The target was a DUF4168 domain-containing protein from Pontibacter. Its binding site lay almost entirely on helices, where hydrophobic side chains mingled with many glutamines, and the starting design was a 64-residue minibinder with two helices.

Target sequence: MELTKKVKGTIATAFVMASMCFGSAASAQGTATPQPQNQQQQIEDFSDEELKTFVQASAKAMTVQQKSQEEMMAVIEKENLSIDKFNEMIQAHQQQKLEEIEATPEEMAAFNTAAQQIVEMQPKVQEEVQQAIEEEGLTVDKFERIMLAYQQNPAVQAKVNELAEQMQ

Starting binder: MKEKEEAEKAILELLYEYIILQMEMFKLQENGAGIKAEFFLLLEIFRVQRKLVKLTKELEEEEN

The two are predicted to dock like this:
């Protein structure tokens, strides 16, 4: 019960989450432009080859996640529940406000069945993501460390973005 | 008993977050929103999925 109170503070939509990610990524110092004035070269902890491998591993991980997205949507629709209705029910659960949005018994059963199947998919999907990363030559630990540096270090972020544009 | 119900609730909250993030990634990819947003969502999805799998596995081990 106490975990749901933390979730209650968040609200609204996954769209808000995406906007917050953009805002957070834009600045460690409030810079509004892509011209970092940071003289520090903080990418020496990761070689260019490691960052290239990270971009390749990220692309493979994204492909696995895209397949997972399709399978998840198919599970929901197999239960005769629309994606829109499923999302509505998720939002009601997160806000602890189901009293106004009542689902039929069939919709409640479909929601619970789909949710259980999606949970049961996740160990396999996680294993596939790990395999995709490792096939490119990174450990999962190093992949996570580079991703964390990407969020925290404007020099790493700029280098990774540059490599990703060249390789696509 | 109560601890089991709290763990199941936490699993559902992580699942809901995971599904929302996956839907947002899908929309970003359809709209071509850019590589930076995709990397940030990829990291969030990766972390939530690992927590979800870990907690689900811990609950199954308690039942055995």
């Amino acid at each position: 019960m106490e975990l749901t109170k933390k979730v209650k503070g968040t609200i609204a939509t996954a769209f808000v989450m995406a906007s917050m990610c953009f805002g957070s990524a834009a600045s460690a110092q409030g810079t509004a432009t892509p011209q970092p004035q940071n003289q520090q070269q903080q990418i020496e902890d990761f070689s260019d080859e490691e960052l290239k491998t990270f971009v390749q591993a990220s692309a493979k991980a994204m492909t696995v996640q895209q397949k997972s997205q399709e399978e998840m949507m198919a599970v929901i629709e197999k239960e005769n529940l629309s994606i829109d209705k499923f999302n509505e029910m998720i939002q009601a659960h997160q806000q602890q406000k189901l009293e106004e949005i009542e689902a039929t018994p069939e919709e409640m059963a479909a929601f619970n069945t789909a949710a259980q199947q999606i949970v049961e998919m996740q160990p396999k999907v996680q294993e596939e993501v790990q395999q995709a990363i490792e096939e490119e030559g990174l450990t999962v630990d190093k992949f996570e460390r580079i991703m964390l540096a990407y969020q925290q270090n404007p020099a790493v972020q700029a280098k990774v973005n540059e490599l990703a544009e060249q390789m696509q | 008993m109560k601890e089991k119900e709290e763990a199941e609730k936490a699993i559902l909250e992580l699942l809901y977050e995971y599904i929302i993030l996956q839907m947002e990634m899908f929309k970003l990819q359809e709209n071509g929103a850019g590589i930076k947003a995709e990397f940030f969502l990829l990291l969030e999805i990766f972390r939530v999925q690992r927590k979800l799998v870990k907690l689900t596995k811990e609950l199954e081990e308690e039942e055995n």

All structures and binding outcomes here were computed predictions, not laboratory measurements. Each mutant was built from and compared with the best design so far, called the template.

## Mutant 1: position 39

One would expect p.Phe39Leu, in the second helix, to bind more tightly than the starting design. Phenylalanine had touched target Ser58, Met62, Tyr150, Val160 and Ala164, while leucine kept only Tyr150. These contacts did not explain the gain, but the mutant became the template.

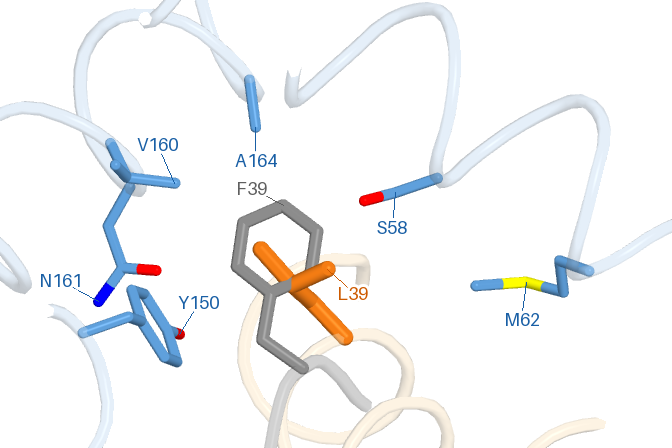
The p.Phe39Leu substitution, with the old side chain gray, the new one orange, and target residues including Met62 and Tyr150 blue. Each close-up shows one of several predicted models, with close polar atoms joined by dashes; the text goes by what most predictions agree on, which may be fewer bonds.

## Mutant 2: positions 16, 18, 39 and 46

The combination p.Tyr16Gln + p.Tyr18Lys + p.Leu39Met + p.Phe46Gln was predicted to be highly unfavorable for binding. Binder Phe46 had rested against target Val129, Ile133, Phe143, Glu144 and Met147, and glutamine retained only Val129 of these. Position 16 also lost target Phe111. New hydrogen bonds formed, but apparently could not make up for removing three aromatic rings.

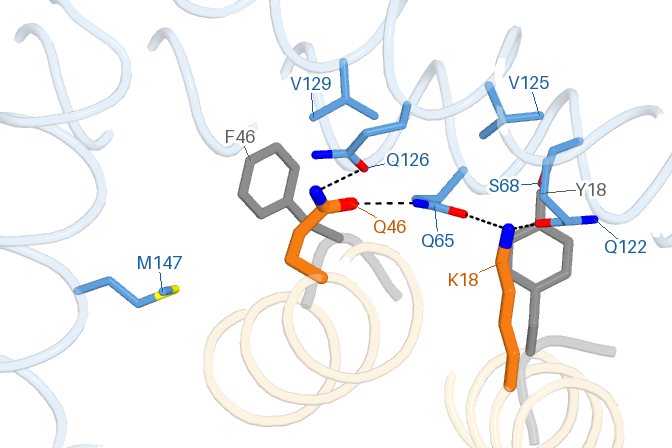
The p.Phe46Gln and p.Tyr18Lys substitutions with target Gln65, Gln122, Gln126 and Val129.

## Mutant 3: position 23

With p.Met23Glu, in the first helix, modelled association was disfavored relative to the template. Methionine had lain against target Met72, Met73, Ile83 and Asn87, whereas glutamate only hydrogen-bonded to Asn87. A charge probably suited this largely oily patch poorly.

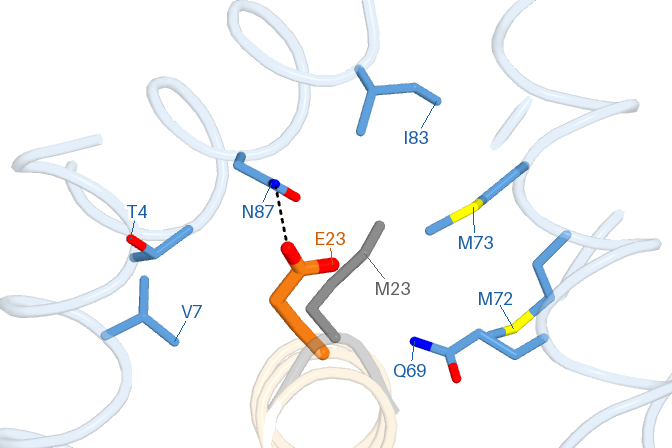
The p.Met23Glu substitution with target Met72, Met73, Ile83 and Asn87.

## Mutant 4: positions 1, 22, 42 and 43

One would expect p.Met1Ser + p.Gln22His + p.Leu42Tyr + p.Leu43Met to bind more tightly than the template. Binder His22 gave up a hydrogen bond to target Gln65 but added packing against Gln69. Tyr42 kept target Ala61, Met62 and Gln65, Met43 kept target Phe54, Met147 and Tyr150, and position 1 still made no lasting contact.

The new side chains may have fitted the shifted pose better, though none could be credited alone. All four were carried forward in the new template.

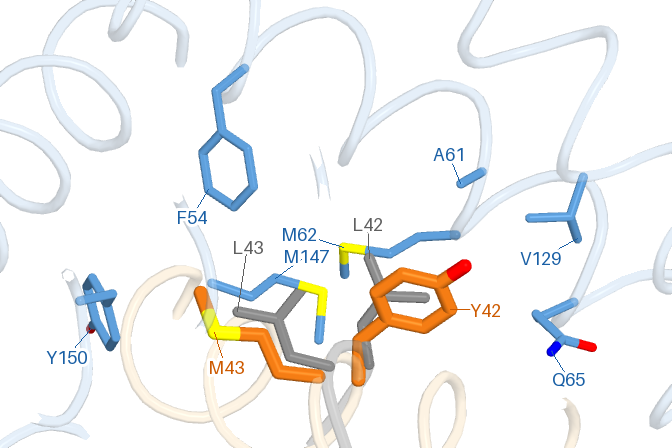
The p.Leu42Tyr and p.Leu43Met substitutions with target Phe54, Met62, Gln65 and Met147.

## Mutant 5: positions 16, 22, 49 and 62

The set p.Tyr16Glu + p.His22Leu + p.Gln49Thr + p.Glu62Ala was computed to be unfavorable for binding. Position 16 lost target Phe111, position 22 lost its backbone hydrogen bond with target Gln69, and position 49 lost its hydrogen bond to target Gln122. Binder position 62 stayed off the interface. This mutant alone could not show which loss mattered.

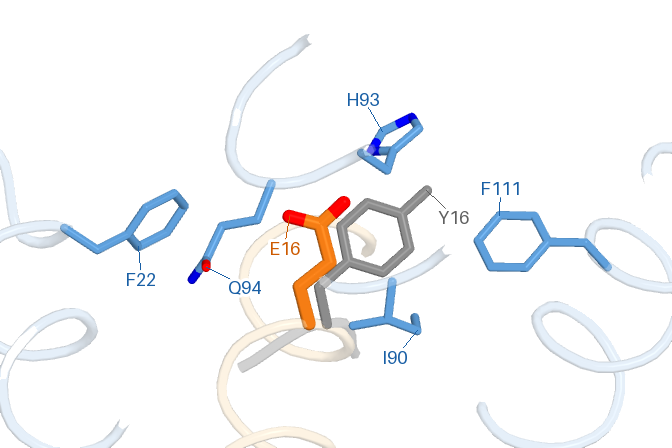
The p.Tyr16Glu substitution with target Ile90, His93, Gln94 and Phe111.

## Mutant 6: position 49

For the binder carrying only p.Gln49Thr, predicted association was strongly disfavored. Glutamine had hydrogen-bonded to target Gln122 and leaned on Gln126, while threonine merely grazed them, probably because it was too short. The contacts left unclear why this substitution cost more alone than in the previous combination.

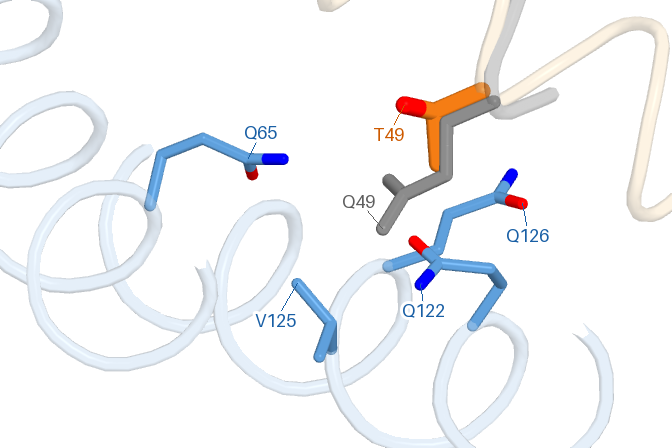
The p.Gln49Thr substitution with target Gln65, Gln122 and Gln126.

## Mutant 7: positions 29, 33, 35 and 38

One would expect p.Gln29Glu + p.Ala33Asp + p.Ile35Leu + p.Glu38Asp, in and around the binder's connecting loop, to weaken binding. Ile35 had contacted target Ala164, Glu165 and Gln168, but leucine only brushed Gln168. Glu29 preserved the hydrogen bond to target Gln66. Lost packing or the added negative charge could have been responsible.

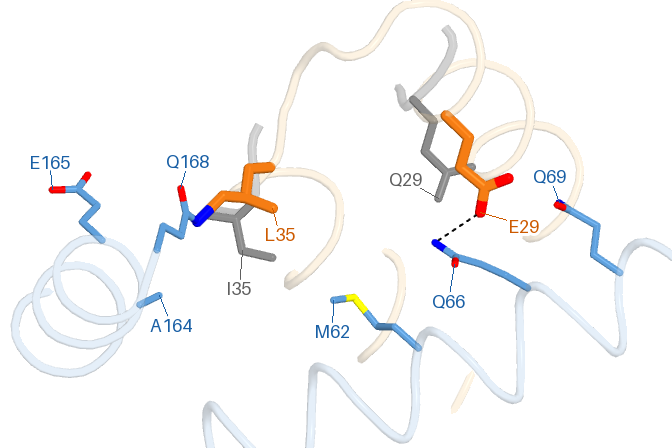
The p.Ile35Leu and p.Gln29Glu substitutions with target Gln66, Ala164, Glu165 and Gln168.

## Mutant 8: positions 23, 30, 49 and 57

The combination p.Met23Ser + p.Glu30Met + p.Gln49Ile + p.Lys57Ala was predicted to be very unfavorable. The binder could not be placed reliably, so its new contacts were unknown. Plausibly, isoleucine's inability to replace the side-chain hydrogen bond from Gln49 to target Gln122 contributed.

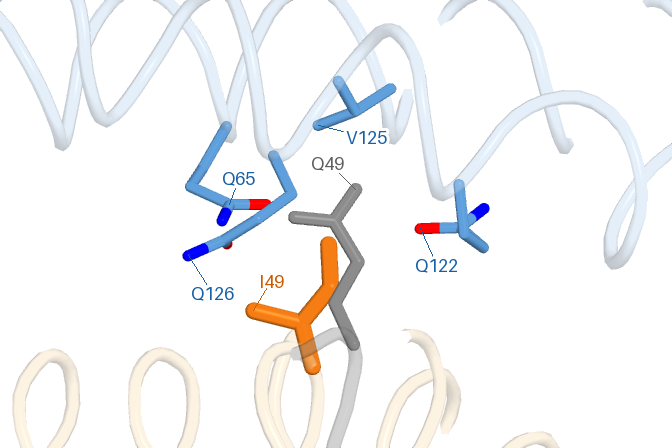
The p.Gln49Ile substitution with target Gln65, Gln122 and Gln126.

## Mutant 9: positions 15, 33, 38 and 39

With p.Leu15Val + p.Ala33Lys + p.Glu38Asp + p.Leu39Val, modelled association fell far behind the template's. The shorter Val15 kept target Ile118 and Val119 but no longer reached Ala115. Although Val39 picked up target Tyr150, the pose moved and binder Ile35 lost target Glu165 and Gln168, suggesting a poorer fit on both helices.

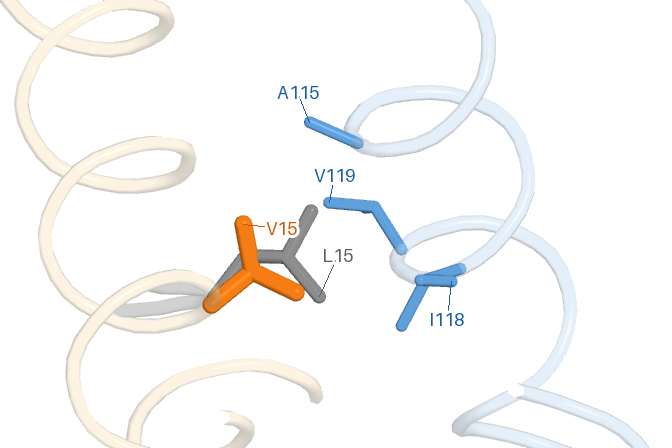
The p.Leu15Val substitution with target Ala115, Ile118 and Val119, the old binder overlaid on the new pose.

## Mutant 10: positions 31, 44, 53 and 56

One would expect p.Asn31Arg + p.Glu44Tyr + p.Val53Tyr + p.Thr56Ala to bind much more weakly. Position 44 traded a hydrogen bond to target Gln151 for contact with target Phe15, and position 53 lost target Gln122. Neither Arg31 nor Ala56 engaged the target. The bulky tyrosines may have driven the accompanying change in pose.

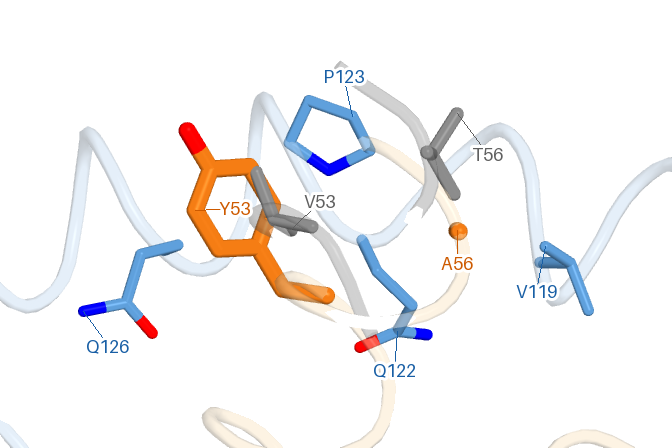
The p.Val53Tyr and p.Thr56Ala substitutions with target Val119, Gln122, Pro123 and Gln126.

## Mutant 11: positions 20, 28, 43 and 45

The set p.Ile20Val + p.Leu28Arg + p.Met43Tyr + p.Ile45Val was computed to be strongly unfavorable. Val20 scarcely reached target Ile90 and Gln94, and Val45 only skimmed target Gln65, all former isoleucine contacts. Tyr43 lost target Phe54 and Tyr150, perhaps because a rigid ring could not follow methionine's flexible path.

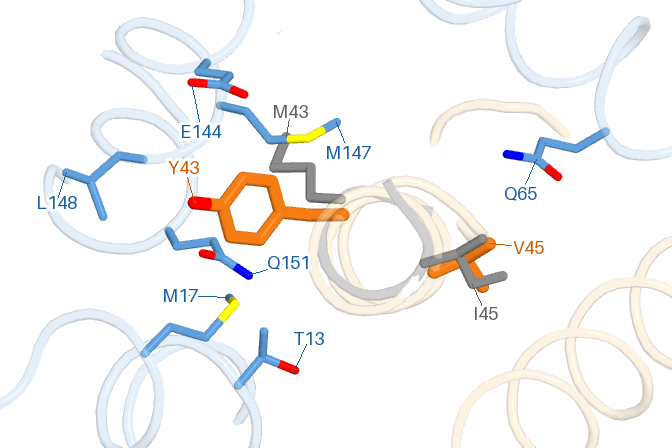
The p.Met43Tyr and p.Ile45Val substitutions with target Gln65, Met147 and Gln151.

## Mutant 12: position 16

For p.Tyr16Glu alone, predicted association was about on par with the template, which was retained. Glutamate lost target Phe111 but stayed against Ile90, His93 and Gln94, and a new hydrogen bond to His93 may have compensated. This suggested that mutant 5 had suffered mainly from its other substitutions.

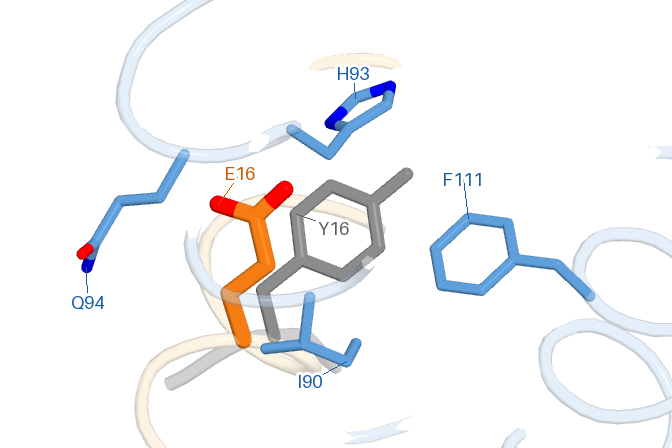
The p.Tyr16Glu substitution beside target Ile90, His93, Gln94 and Phe111.

## Mutant 13: positions 18, 30, 36 and 46

One would expect far weaker binding from p.Tyr18Val + p.Glu30Asp + p.Lys36Glu + p.Phe46Val. Val18 lacked tyrosine's hydrogen bonds to target Gln65 and Gln122, and Val46 reached only target Met147. At position 36, a salt bridge with target Glu165 gave way to neighboring negative charges. Any of these could have hurt.

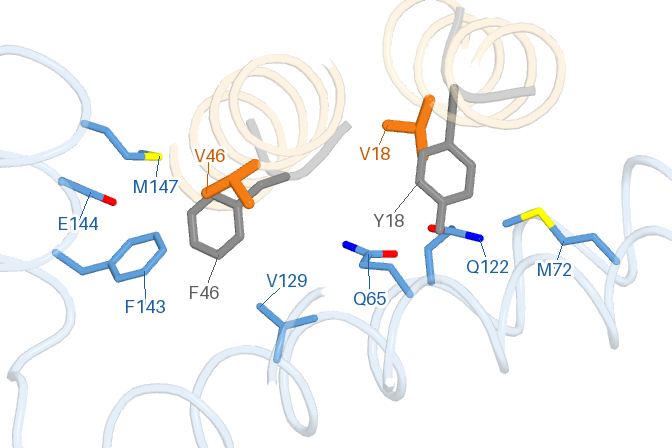
The p.Phe46Val and p.Tyr18Val substitutions with target Gln65, Gln122, Phe143 and Met147.

## Mutant 14: positions 19, 20, 23 and 43

The combination p.Ile19Lys + p.Ile20Phe + p.Met23Trp + p.Met43Asn was predicted to be highly unfavorable. Lys19 brought a charge beside target Phe86 and lost Ile90, while Asn43 lost target Phe54 and Tyr150. Binder Phe20 and Trp23 found no lasting partners, so larger side chains did not mean more packing.

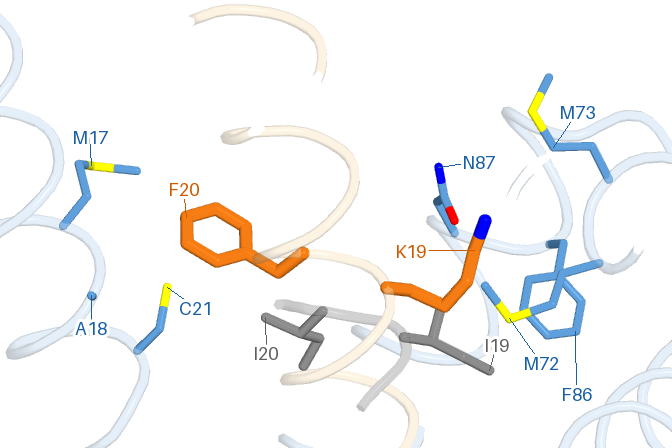
The p.Ile19Lys and p.Ile20Phe substitutions with target Met72, Met73, Phe86 and Asn87.

## Mutant 15: position 46

With p.Phe46Asn, computed association was heavily disfavored. The ring's contacts with target Val129, Ile133, Phe143 and Glu144 vanished, leaving a glancing touch on Met147. A small polar side chain probably could not fill this mostly hydrophobic pocket, consistent with the mutants that carried glutamine or valine here.

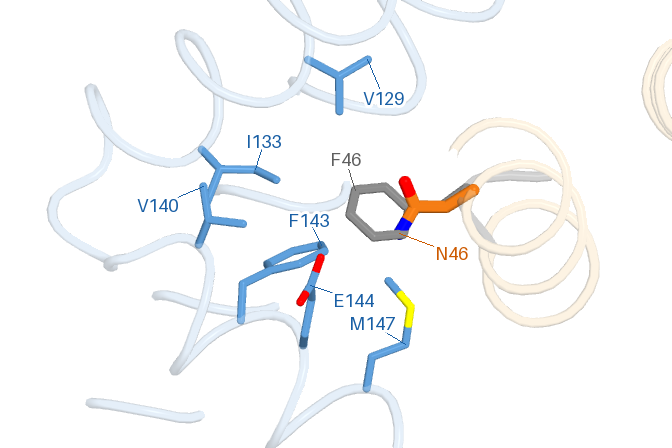
The p.Phe46Asn substitution with target Val129, Ile133, Phe143 and Met147.

## Mutant 16: position 31

One would expect p.Asn31Asp to bind about as tightly as the template. Neither side chain, at the end of the first helix, made steady contact with the target, which probably explained the tolerance. The template stayed unchanged.

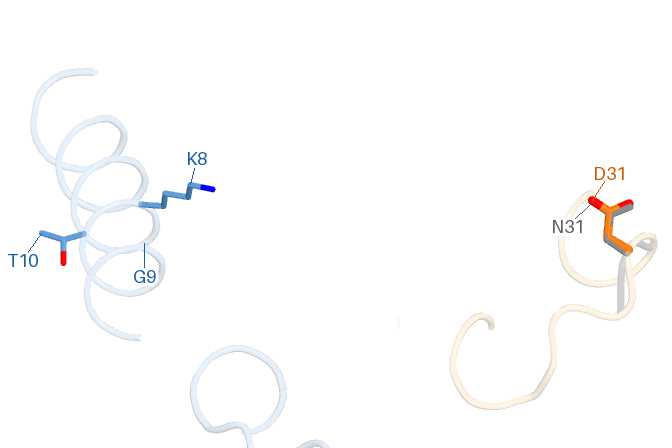
The p.Asn31Asp substitution with target Lys8, Gly9 and Thr10.

## What the predictions favored

The best design overall was mutant 4, which differed from the start by p.Met1Ser + p.Gln22His + p.Phe39Leu + p.Leu42Tyr + p.Leu43Met.

Final binder: SKEKEEAEKAILELLYEYIILHMEMFKLQENGAGIKAELFLYMEIFRVQRKLVKLTKELEEEEN

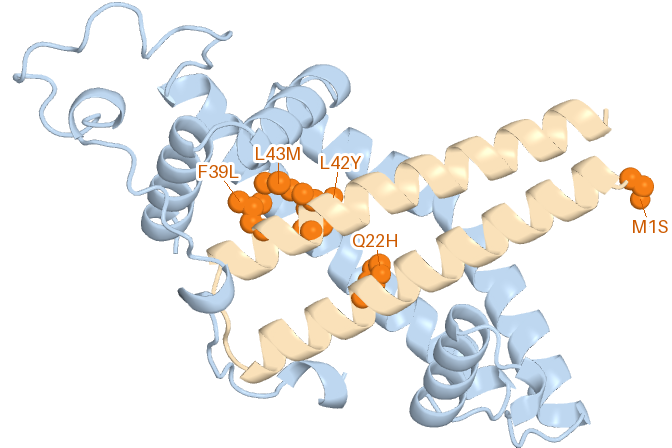
The final complex, with the target pale blue, the binder pale orange, and side chains that differ from the start as orange spheres.

Single substitutions gave the clearest lessons. The predictions favored a large hydrophobic ring at binder position 46, a glutamine at 49 able to reach target Gln122, methionine over glutamate at 23, and leucine over phenylalanine at 39. Positions 16 and 31 tolerated acidic residues.

Evidence from combinations was less certain. On the binder's first helix, it favored aliphatic Leu15, Ile19 and Ile20 beside hydrogen-bonding Tyr18 and the ring of His22. On the second, it favored packing by Ile35, Tyr42, flexible Met43, Ile45 and Val53, with Lys36 and Glu44 supplying polar contacts.

The predictions argued against shortening side chains that reached into the target, placing charges on its hydrophobic patches or an acid beside its Glu165, and adding bulky rings at binder positions 20, 23, 43, 44 and 53.